Target, a bacterial HEPN domain-containing protein: MANKQNAIEWLKKGYHDLSSARLLYAADHYTDTIANDLQQAIEKILKSFLAYENREIKRTHNLIEIYELVTSHIQIEEHHVRILAIATAYHAKDRYPGPVDLPPKEQVKEVLDFGEALFSKVCGILDVDEKEII

Starting binder, a nanobody (VHH) of 119 residues: QVQLQESGGGLVQAGGSLRLSCAASGTTISKNEMGWYRQAPGKQREWVAGITTRGSTSYADFVKGRFTISRDNAKNTVFLQMNSLKPEDTAVYYCNRSDYFTTEGDEPWGKGTQVTVSS

Predicted starting complex, target first:
């Protein structure tokens, strides 16, 4: 049985991370912090499909793995799937600080634009009014 | 009805430049993510470059640094500036919507514009 309210809870949390990334990007903040927020946002937005199906939500941060579980709901154009691989790496970088590990700002912008589009698309697919989340 | 008309192709020597144009009618390009695609003989059509509604650009690895996508919303036109052309860039070039997600329904394709790069 579909559980739209459960999906909305995940979409809300995803939107908070997405909104954080948007604000920090506009403020020219450190890209590793923005990147971490983007990985979290995309993860939660994709997991909203699992929540909608009342399925067990795996504790993975691998966005390609999560995407493969939800391809019945949403299909990403083949040449854009690489954005999930990029964003997956954002989480690993945040856990182990390194001396020169800031993602390029252009790359972060590309992932941010994708995250914005993903949120709107998922809301449309699940028939969720974005205004009730925002 | 959406119609897309590509122009600006031609024959150019390796290292040369071309500027492709895509005039759209029946749709407003400012409300759509737009992209350029190419198809060489015997190969599948492949994505080359994209531009979002907010103006962010992205490029396939094989053209990064050499090509620049842009748009003029007032003229409902998308452009592709192609520099440092190589023989492997020889293909018919098409513009179309470049959505992040697959869409249901027919996407109109124009006739394309032939780019031929001689060695």
């Amino acid at each position: 049985m579909a559980n739209k309210q459960n999906a909305i809870e995940w979409l809300k949390k995803g939107y908070h991370d997405l909104s954080s990334a948007r604000l920090l990007y506009a403020a020219d903040h450190y890209t590793d912090t923005i990147a971490n927020d983007l990985q979290q946002a995309i993860e939660k937005i994709l997991k909203s499909f699992l929540a909608y199906e009342n399925r067990e939500i795996k504790r993975t941060h691998n966005l390609i793995e999560i995407y493969e579980l939800v391809t019945s709901h949403i299909q990403i154009e083949e040449h854009h799937v690489r954005i999930l691989a990029i964003a997956t790496a954002y989480h690993a970088k945040d856990r182990y600080p390194g001396p020169v590990d800031l993602p390029p700002k252009e790359q972060v912008k590309e992932v941010l634009d994708f995250g914005e589009a993903l949120f709107s698309k998922v809301c449309g697919i699940l028939d969720v009014d974005e205004k009730e989340i925002i | 009805q959406v119609q897309l008309q590509e122009s600006g192709g031609g024959l150019v020597q390796a290292g040369g430049s071309l500027r492709l144009s895509c005039a759209a009618s029946g749709t407003t390009i400012s409300k759509n993510e737009m992209g350029w695609y190419r198809q060489a003989p015997g190969k599948q059509r492949e994505w080359v470059a994209g531009i979002t509604t907010r103006g962010s650009t992205s490029y396939a690895d094989f053209v990064k640094g050499r090509f620049t996508i842009s748009r003029d919303n007032a003229k409902n036109t998308v452009f592709l500036q192609m520099n440092s052309l190589k023989p492997e860039d020889t293909a018919v070039y098409y513009c179309n919507r470049s959505d992040y997600f697959t869409t249901e329904g027919d996407e109109p394709w124009g006739k394309g514009t032939q780019v031929t790069v001689s060695s």

The site spans two stretches of the target. One runs from a loop (Ile74 to Glu77) into helical His79, His80 and Ile83. The other, also helical, mixes charged Lys109, Glu110, Asp113, Glu116 and Lys121 with nonpolar Phe114, Ala117 and Leu118.

All structures here are computer models, and all binding effects are predicted from them, not measured. Numbering is sequential along each chain, with no antibody scheme. Each mutant is built on, and compared with, the best design so far, called the template.

## Positions 33 and 100

Is complex formation predicted to be favoured or disfavoured by Glu33 to Arg with Tyr100 to Trp? Favoured, and this mutant becomes the template.

The starting binder cannot be placed reliably on the target. Now Arg33, in the binding loop CDR1, hydrogen-bonds to target His80. Trp100, in CDR3, forms a backbone-to-backbone hydrogen bond with target Glu77 and rests against His80, Ile83, Glu110 and Phe114. The larger ring may bury more nonpolar surface, and removing Glu33 may ease repulsion from an acidic site, but the effects cannot be separated.

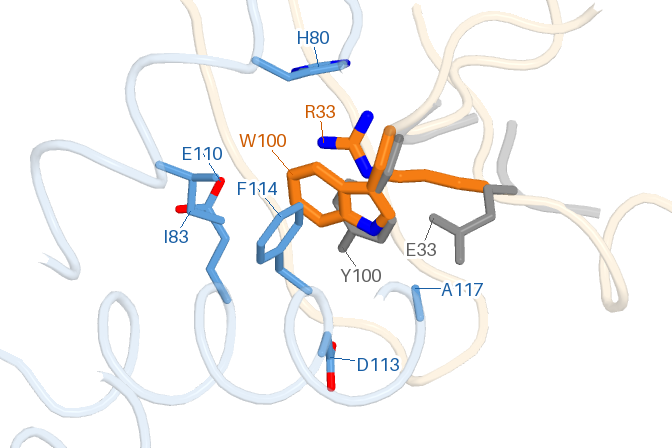
Tyr100 to Trp and Glu33 to Arg near target His80, Ile83 and Phe114, with old side chains gray, new ones orange and target residues blue. Dashes in these pictures mark polar contacts in a single prediction; the text goes by what most predictions agree on, which may be fewer bonds.

## Positions 33, 54 and 101

Do Arg33 to Tyr, Arg54 to Lys and Phe101 to Met give better predicted affinity than the template has? No, far poorer.

In the template, Arg33 bonds to target His80, Arg54 in CDR2 lies against target Asp113 and Glu116, and Phe101 in CDR3 nestles among target Ile74, Ile76, Phe114, Ala117, Leu118 and Lys121. The mutant has no dependable placement. Flexible methionine may fill that largely nonpolar pocket less well than a ring, though any of the mutations could contribute.

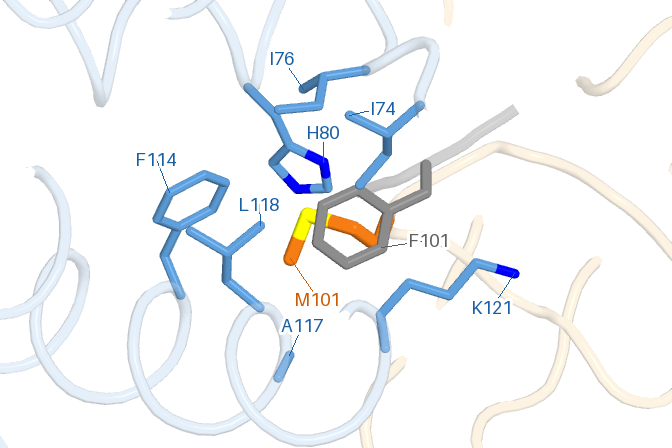
Phe101 to Met among target Ile74, Ile76, Phe114 and Leu118.

## Positions 52, 58 and 101

With Thr52 to Ser, Ser58 to Asn and Phe101 to Tyr, is modelled binding tighter or looser? Much looser.

The template's CDR2 hydrogen-bonds through Thr52 to target Asp113 and through Ser58 to target Glu110. The mutant yields no trustworthy complex. One possible cause is that tyrosine brings a polar hydroxyl into the greasy surroundings of Phe101.

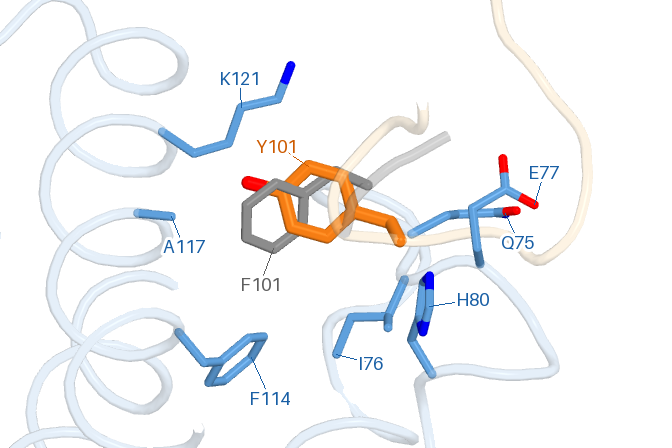
Phe101 to Tyr, overlaid on the template's pose, near target Ile76, Phe114 and Ala117.

## Positions 54, 56 and 98

Do Arg54 to Tyr, Ser56 to Ala and Ser98 to Thr leave predicted binding better or worse? Worse.

Tyr54 trades arginine's contacts with target Asp113 and Glu116 for hydrogen bonds to Lys109 and packing against Lys109 and Glu110. Ala56 lacks the hydroxyl that bonded to target Asp113, and Thr98 in CDR3 only grazes target His80, where serine made a hydrogen bond. Binder Thr52 and Ser58 lose their bonds too, suggesting that the new contacts cannot repay a disrupted polar network.

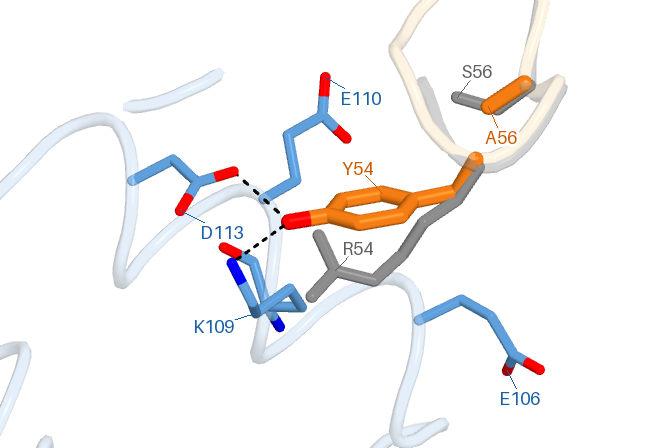
Arg54 to Tyr and Ser56 to Ala near target Lys109, Glu110 and Asp113, with the template overlaid on the new pose.

## Positions 98 and 101

Do Ser98 to Asp and Phe101 to Leu favour or disfavour the modelled complex? They strongly disfavour it.

Where the template has Ser98 bonded to target His80 and Phe101 in its pocket, the mutant has no convincing arrangement. Leucine is hydrophobic but smaller and branched, so it may fit poorly. This pair alone cannot show which mutation is responsible.

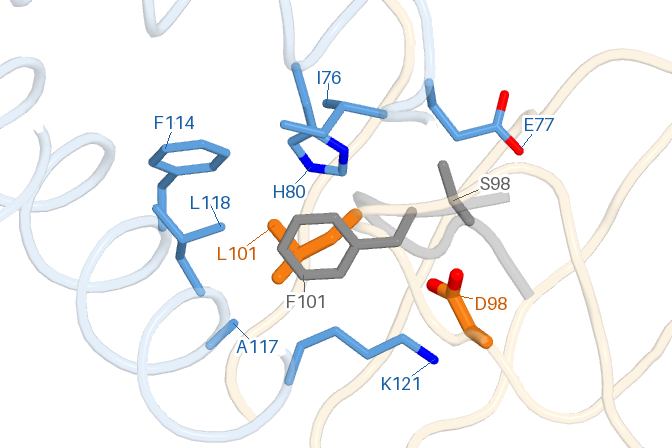
Phe101 to Leu and Ser98 to Asp near target Ile76, His80 and Phe114.

## Position 105

Does Gly105 to Val give better computed affinity? Yes, far better, and Val105 joins the template.

Neither residue at this CDR3 position keeps contact with the target, and binder Ser98 even loses its hydrogen bond to target His80, so the contacts do not explain the gain. Valine allows fewer backbone shapes than glycine and may steady the loop.

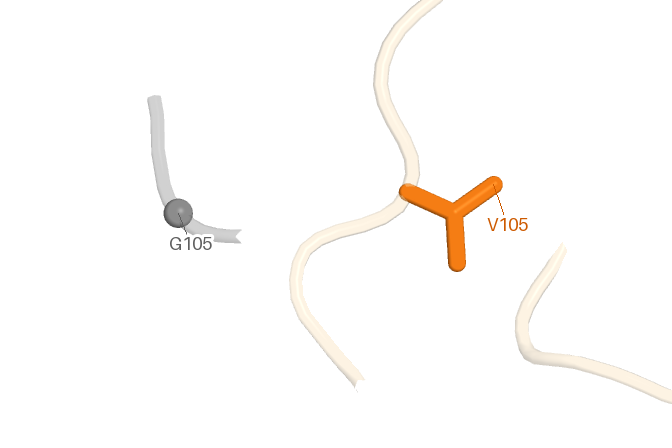
Gly105 to Val, with the old binder overlaid on the new pose and no target residue near enough to draw.

## Position 99

Is the Asp99 to Tyr mutant expected to be a tighter or a looser binder? A much looser one.

Both side chains merely brush target Glu77 and His80. Elsewhere, binder Ser56 loses its hydrogen bond to target Asp113, and binder Asp61 its salt bridge to target Arg82. Asp99 may act indirectly, shaping CDR3 and thus how the nanobody sits.

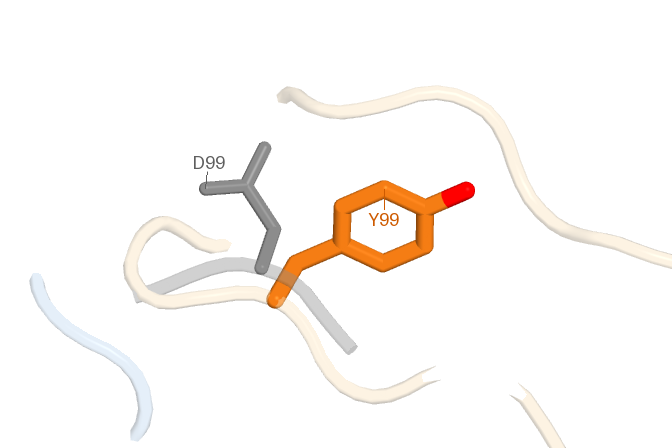
Asp99 to Tyr, with no target residue within drawing range.

## Positions 33, 98 and 104

Do Arg33 to Lys, Ser98 to Asp and Glu104 to Arg make predicted binding better or worse? Better, and all three are carried forward.

Lys33 keeps the hydrogen bond to target His80, though not arginine's packing. Asp98 hydrogen-bonds to target His79 and His80, whereas serine only skimmed His80. Position 104 makes no lasting contact before or after. A carboxylate is a good partner for histidines, making Asp98 a plausible but unproven source of the gain. Its acceptance here also casts suspicion on Leu101 in the earlier pairing.

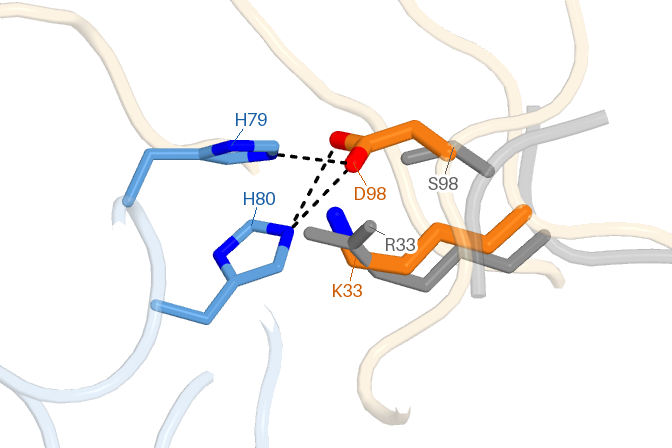
Ser98 to Asp and Arg33 to Lys beside target His79 and His80.

## Positions 99 and 102

Is association predicted to be favoured or disfavoured by Asp99 to Leu with Thr102 to Val? Disfavoured.

Val102 in CDR3 preserves threonine's backbone hydrogen bond with target Gln75 and adds packing against Gln75 and Glu77. Leu99, like aspartate, hardly reaches target Glu77 and His80. These contacts do not account for the decline, but replacing Asp99 again accompanies a setback.

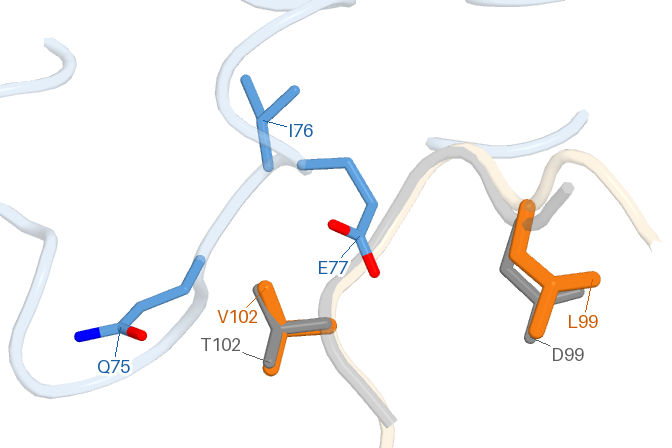
Thr102 to Val and Asp99 to Leu beside target Gln75, Ile76 and Glu77.

## Positions 58 and 100

Do Ser58 to Asn and Trp100 to Asp improve modelled affinity? No, it is far poorer.

The template's Trp100 covers target His80, Ile83, Asp113, Phe114 and Ala117. Asp100 retains the backbone bond to target Glu77 but packs only against Phe114. Position 58 shifts its faint contact from target His80 and Glu110 to Arg82, while binder Trp47 and Arg54 lose contacts. A small acid probably leaves the nonpolar patch poorly covered.

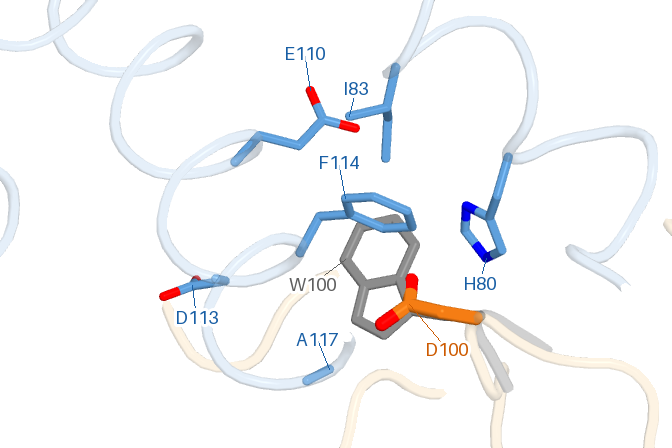
Trp100 to Asp near target His80, Ile83 and Phe114.

## Position 100

Relative to the template, is Trp100 to Arg predicted to tighten or loosen binding? It loosens predicted binding greatly.

Without tryptophan across target Ile83, Phe114 and Ala117, the binder's position becomes uncertain. Arginine is long and could pair with nearby acids, yet apparently cannot replace a broad aromatic face.

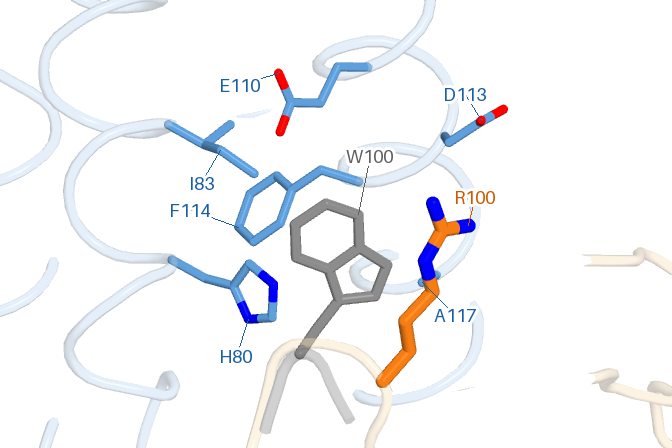
Trp100 to Arg near target Ile83, Glu110, Asp113 and Phe114.

## Position 101

Does Phe101 to Glu leave computed binding better or worse? Far worse.

No credible complex emerges. Although target Lys121 borders the pocket that phenylalanine fills, burying a carboxylate among Ile74, Ile76, Phe114 and Leu118 probably costs more than a salt bridge could return.

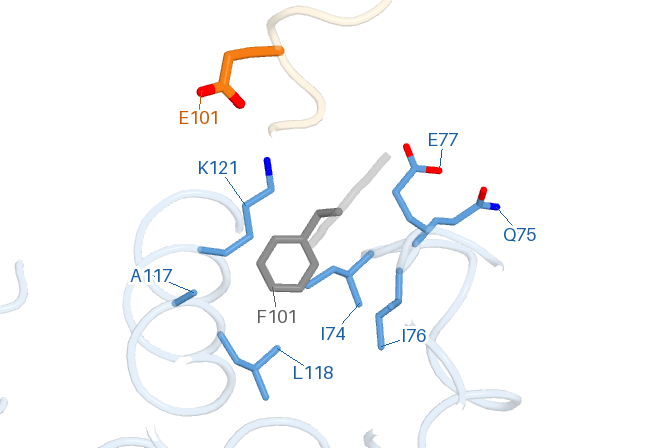
Phe101 to Glu, overlaid on the template's pose, near target Ile74, Ile76, Leu118 and Lys121.

## Positions 57, 100 and 101

Do Thr57 to Tyr, Trp100 to Lys and Phe101 to Lys favour or disfavour the predicted complex? They heavily disfavour it.

Thr57 in CDR2 has only a glancing contact with target Glu110, whereas both rings lie against target Phe114 and Ala117. The mutant cannot be positioned with confidence, most likely because charged chains replace those rings.

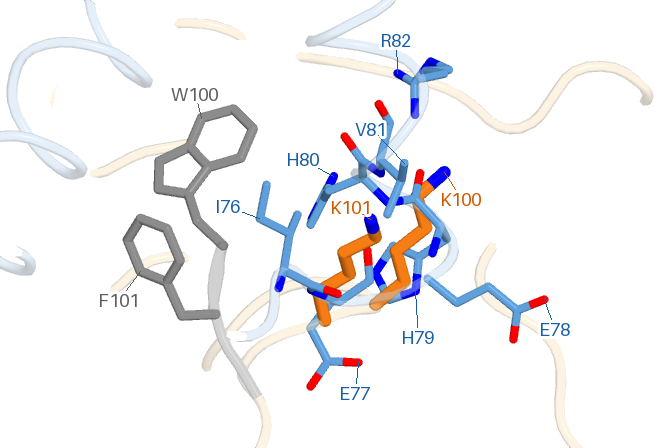
Trp100 to Lys and Phe101 to Lys, overlaid on the template's pose, with target Ile76 through Arg82.

## Positions 98, 99 and 102

Is affinity expected to improve with Asp98 to Thr, Asp99 to Leu and Thr102 to Asp? No, it is expected to fall sharply.

The template bonds through Asp98 to target His79 and His80, and through the Thr102 backbone to target Gln75. The mutant finds no reliable fit despite keeping both rings, so their neighbours seem to matter too. Weaker histidine pairing, an altered loop or repulsion between Asp102 and target Glu77 could each contribute.

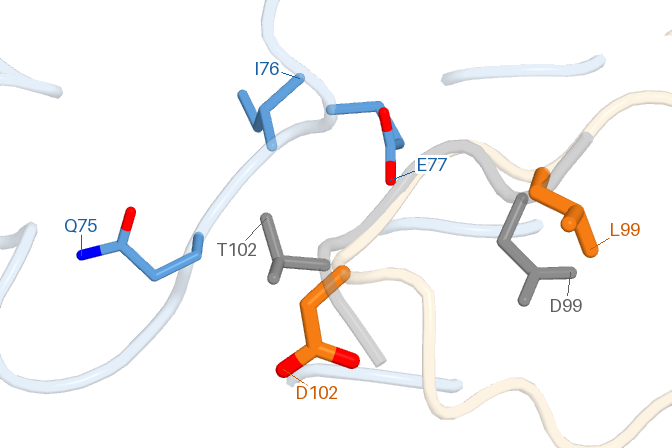
Thr102 to Asp and Asp99 to Leu beside target Gln75, Ile76 and Glu77.

## Position 54

Is the Arg54 to Leu mutant modelled as a tighter or a looser binder? Far looser.

Arg54 makes a backbone hydrogen bond to target Lys109 and lies along Asp113 and Glu116. Leucine only packs against Lys109. Binder Thr52 also loses its hold on target Asp113, and framework Trp47 exchanges packing against target His80 for a hydrogen bond to His79. This acidic surface appears to prefer a long, positive side chain.

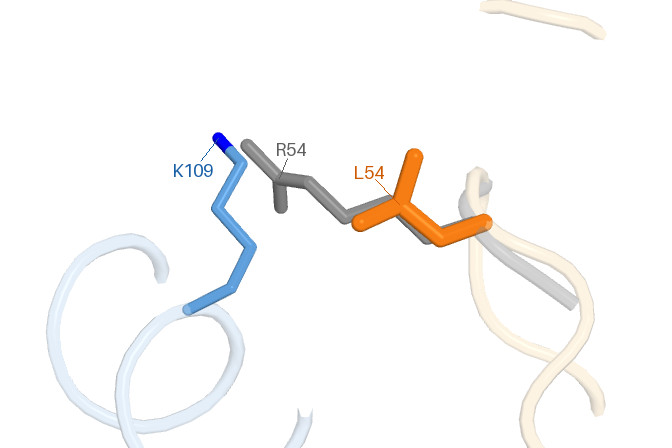
Arg54 to Leu beside target Lys109, with the template overlaid on the new pose.

## Position 55

Does Gly55 to Ala leave predicted binding better or worse? Neither; it looks about equal, and the template keeps glycine.

Either residue at this CDR2 position just grazes target Lys109. There seems to be room for a methyl group, but little for it to gain.

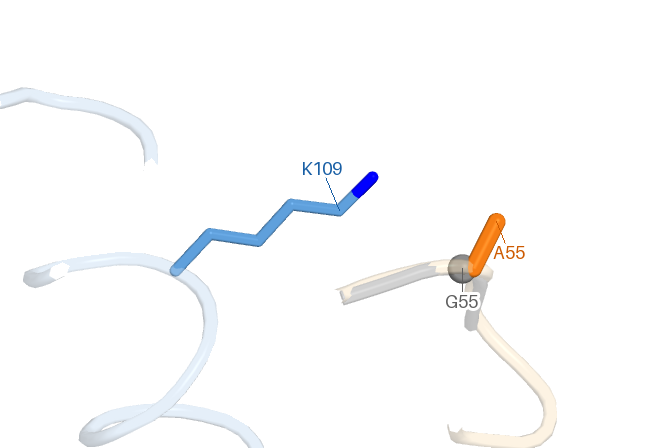
Gly55 to Ala beside target Lys109.

## Positions 54, 59 and 102

Is complex formation favoured or disfavoured by Arg54 to Lys, Tyr59 to Leu and Thr102 to Val? Neither; the prediction is about the same, and the template stands.

Lys54 touches target Lys109, Asp113 and Glu116 more lightly than arginine, but its retained charge may suffice. Position 59 has no persistent contact either way. Val102 again keeps the backbone bond and adds packing against target Gln75 and Glu77, which suggests that Leu99 caused the decline when the two were paired.

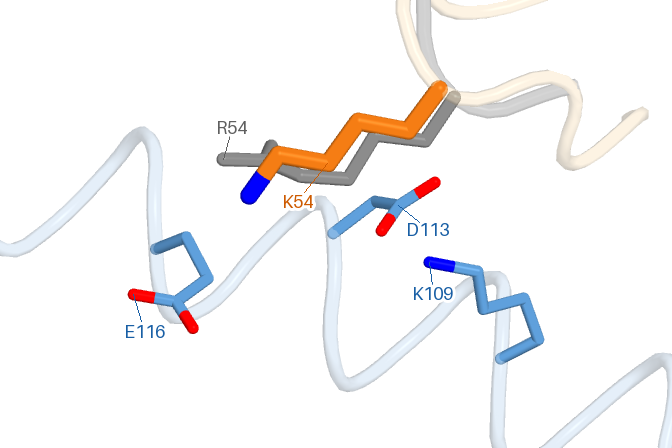
Arg54 to Lys near target Lys109, Asp113 and Glu116.

## Position 58

Does Ser58 to Asn alone give better predicted affinity? No, about equal affinity, so serine stays.

Serine scarcely meets target His80 and Glu110, while asparagine hydrogen-bonds to Glu110 and packs against it. The new bond may simply replace bonds to water. This tolerance points to Asp100 as the trouble in their earlier pairing.

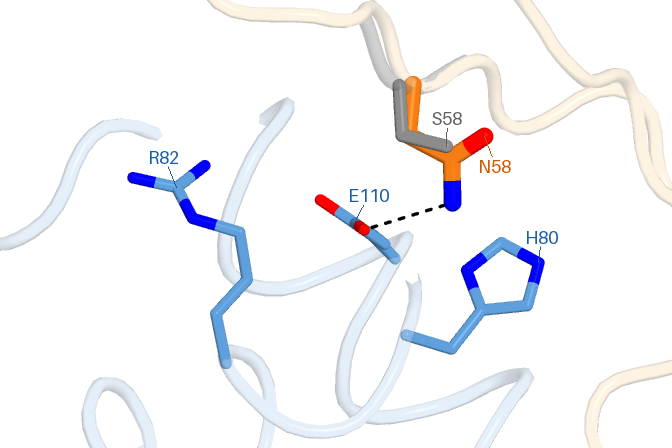
Ser58 to Asn near target His80, Arg82 and Glu110.

## The resulting design

The best design overall carries Glu33 to Lys, Ser98 to Asp, Tyr100 to Trp, Glu104 to Arg and Gly105 to Val. It has a confidently modelled interface and is predicted to bind far better than the start.

Its sequence: QVQLQESGGGLVQAGGSLRLSCAASGTTISKNKMGWYRQAPGKQREWVAGITTRGSTSYADFVKGRFTISRDNAKNTVFLQMNSLKPEDTAVYYCNRDDWFTTRVDEPWGKGTQVTVSS

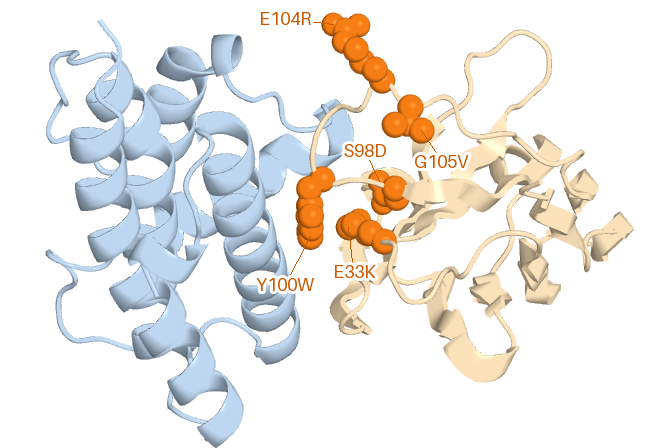
The whole final complex, target pale blue and binder pale orange, with side chains that differ from the start as orange spheres.

The predictions favour an aromatic core in CDR3, with Trp100 over target His80, Ile83 and Phe114, and Phe101 among target Ile74, Ile76, Phe114 and Leu118. Backbone bonds from binder positions 100 and 102 fasten this loop to target Glu77 and Gln75.

Around that core, they favour polar partners. Binder Lys33 and Asp98 bond to the target's histidines, with Trp47 packed alongside. The hydroxyl-bearing Thr52 and Ser56 engage target Asp113, and a positive residue at binder position 54 faces Asp113 and Glu116. Binder Asp99 and Val105 are also preferred, despite making little or no contact.

The predictions argue against charge at positions 100 and 101, and against uncharged replacements for Arg54. Even conservative changes to Phe101 appear only in mutants with much poorer computed binding, while added contacts at positions 58 and 102 bring no evident gain.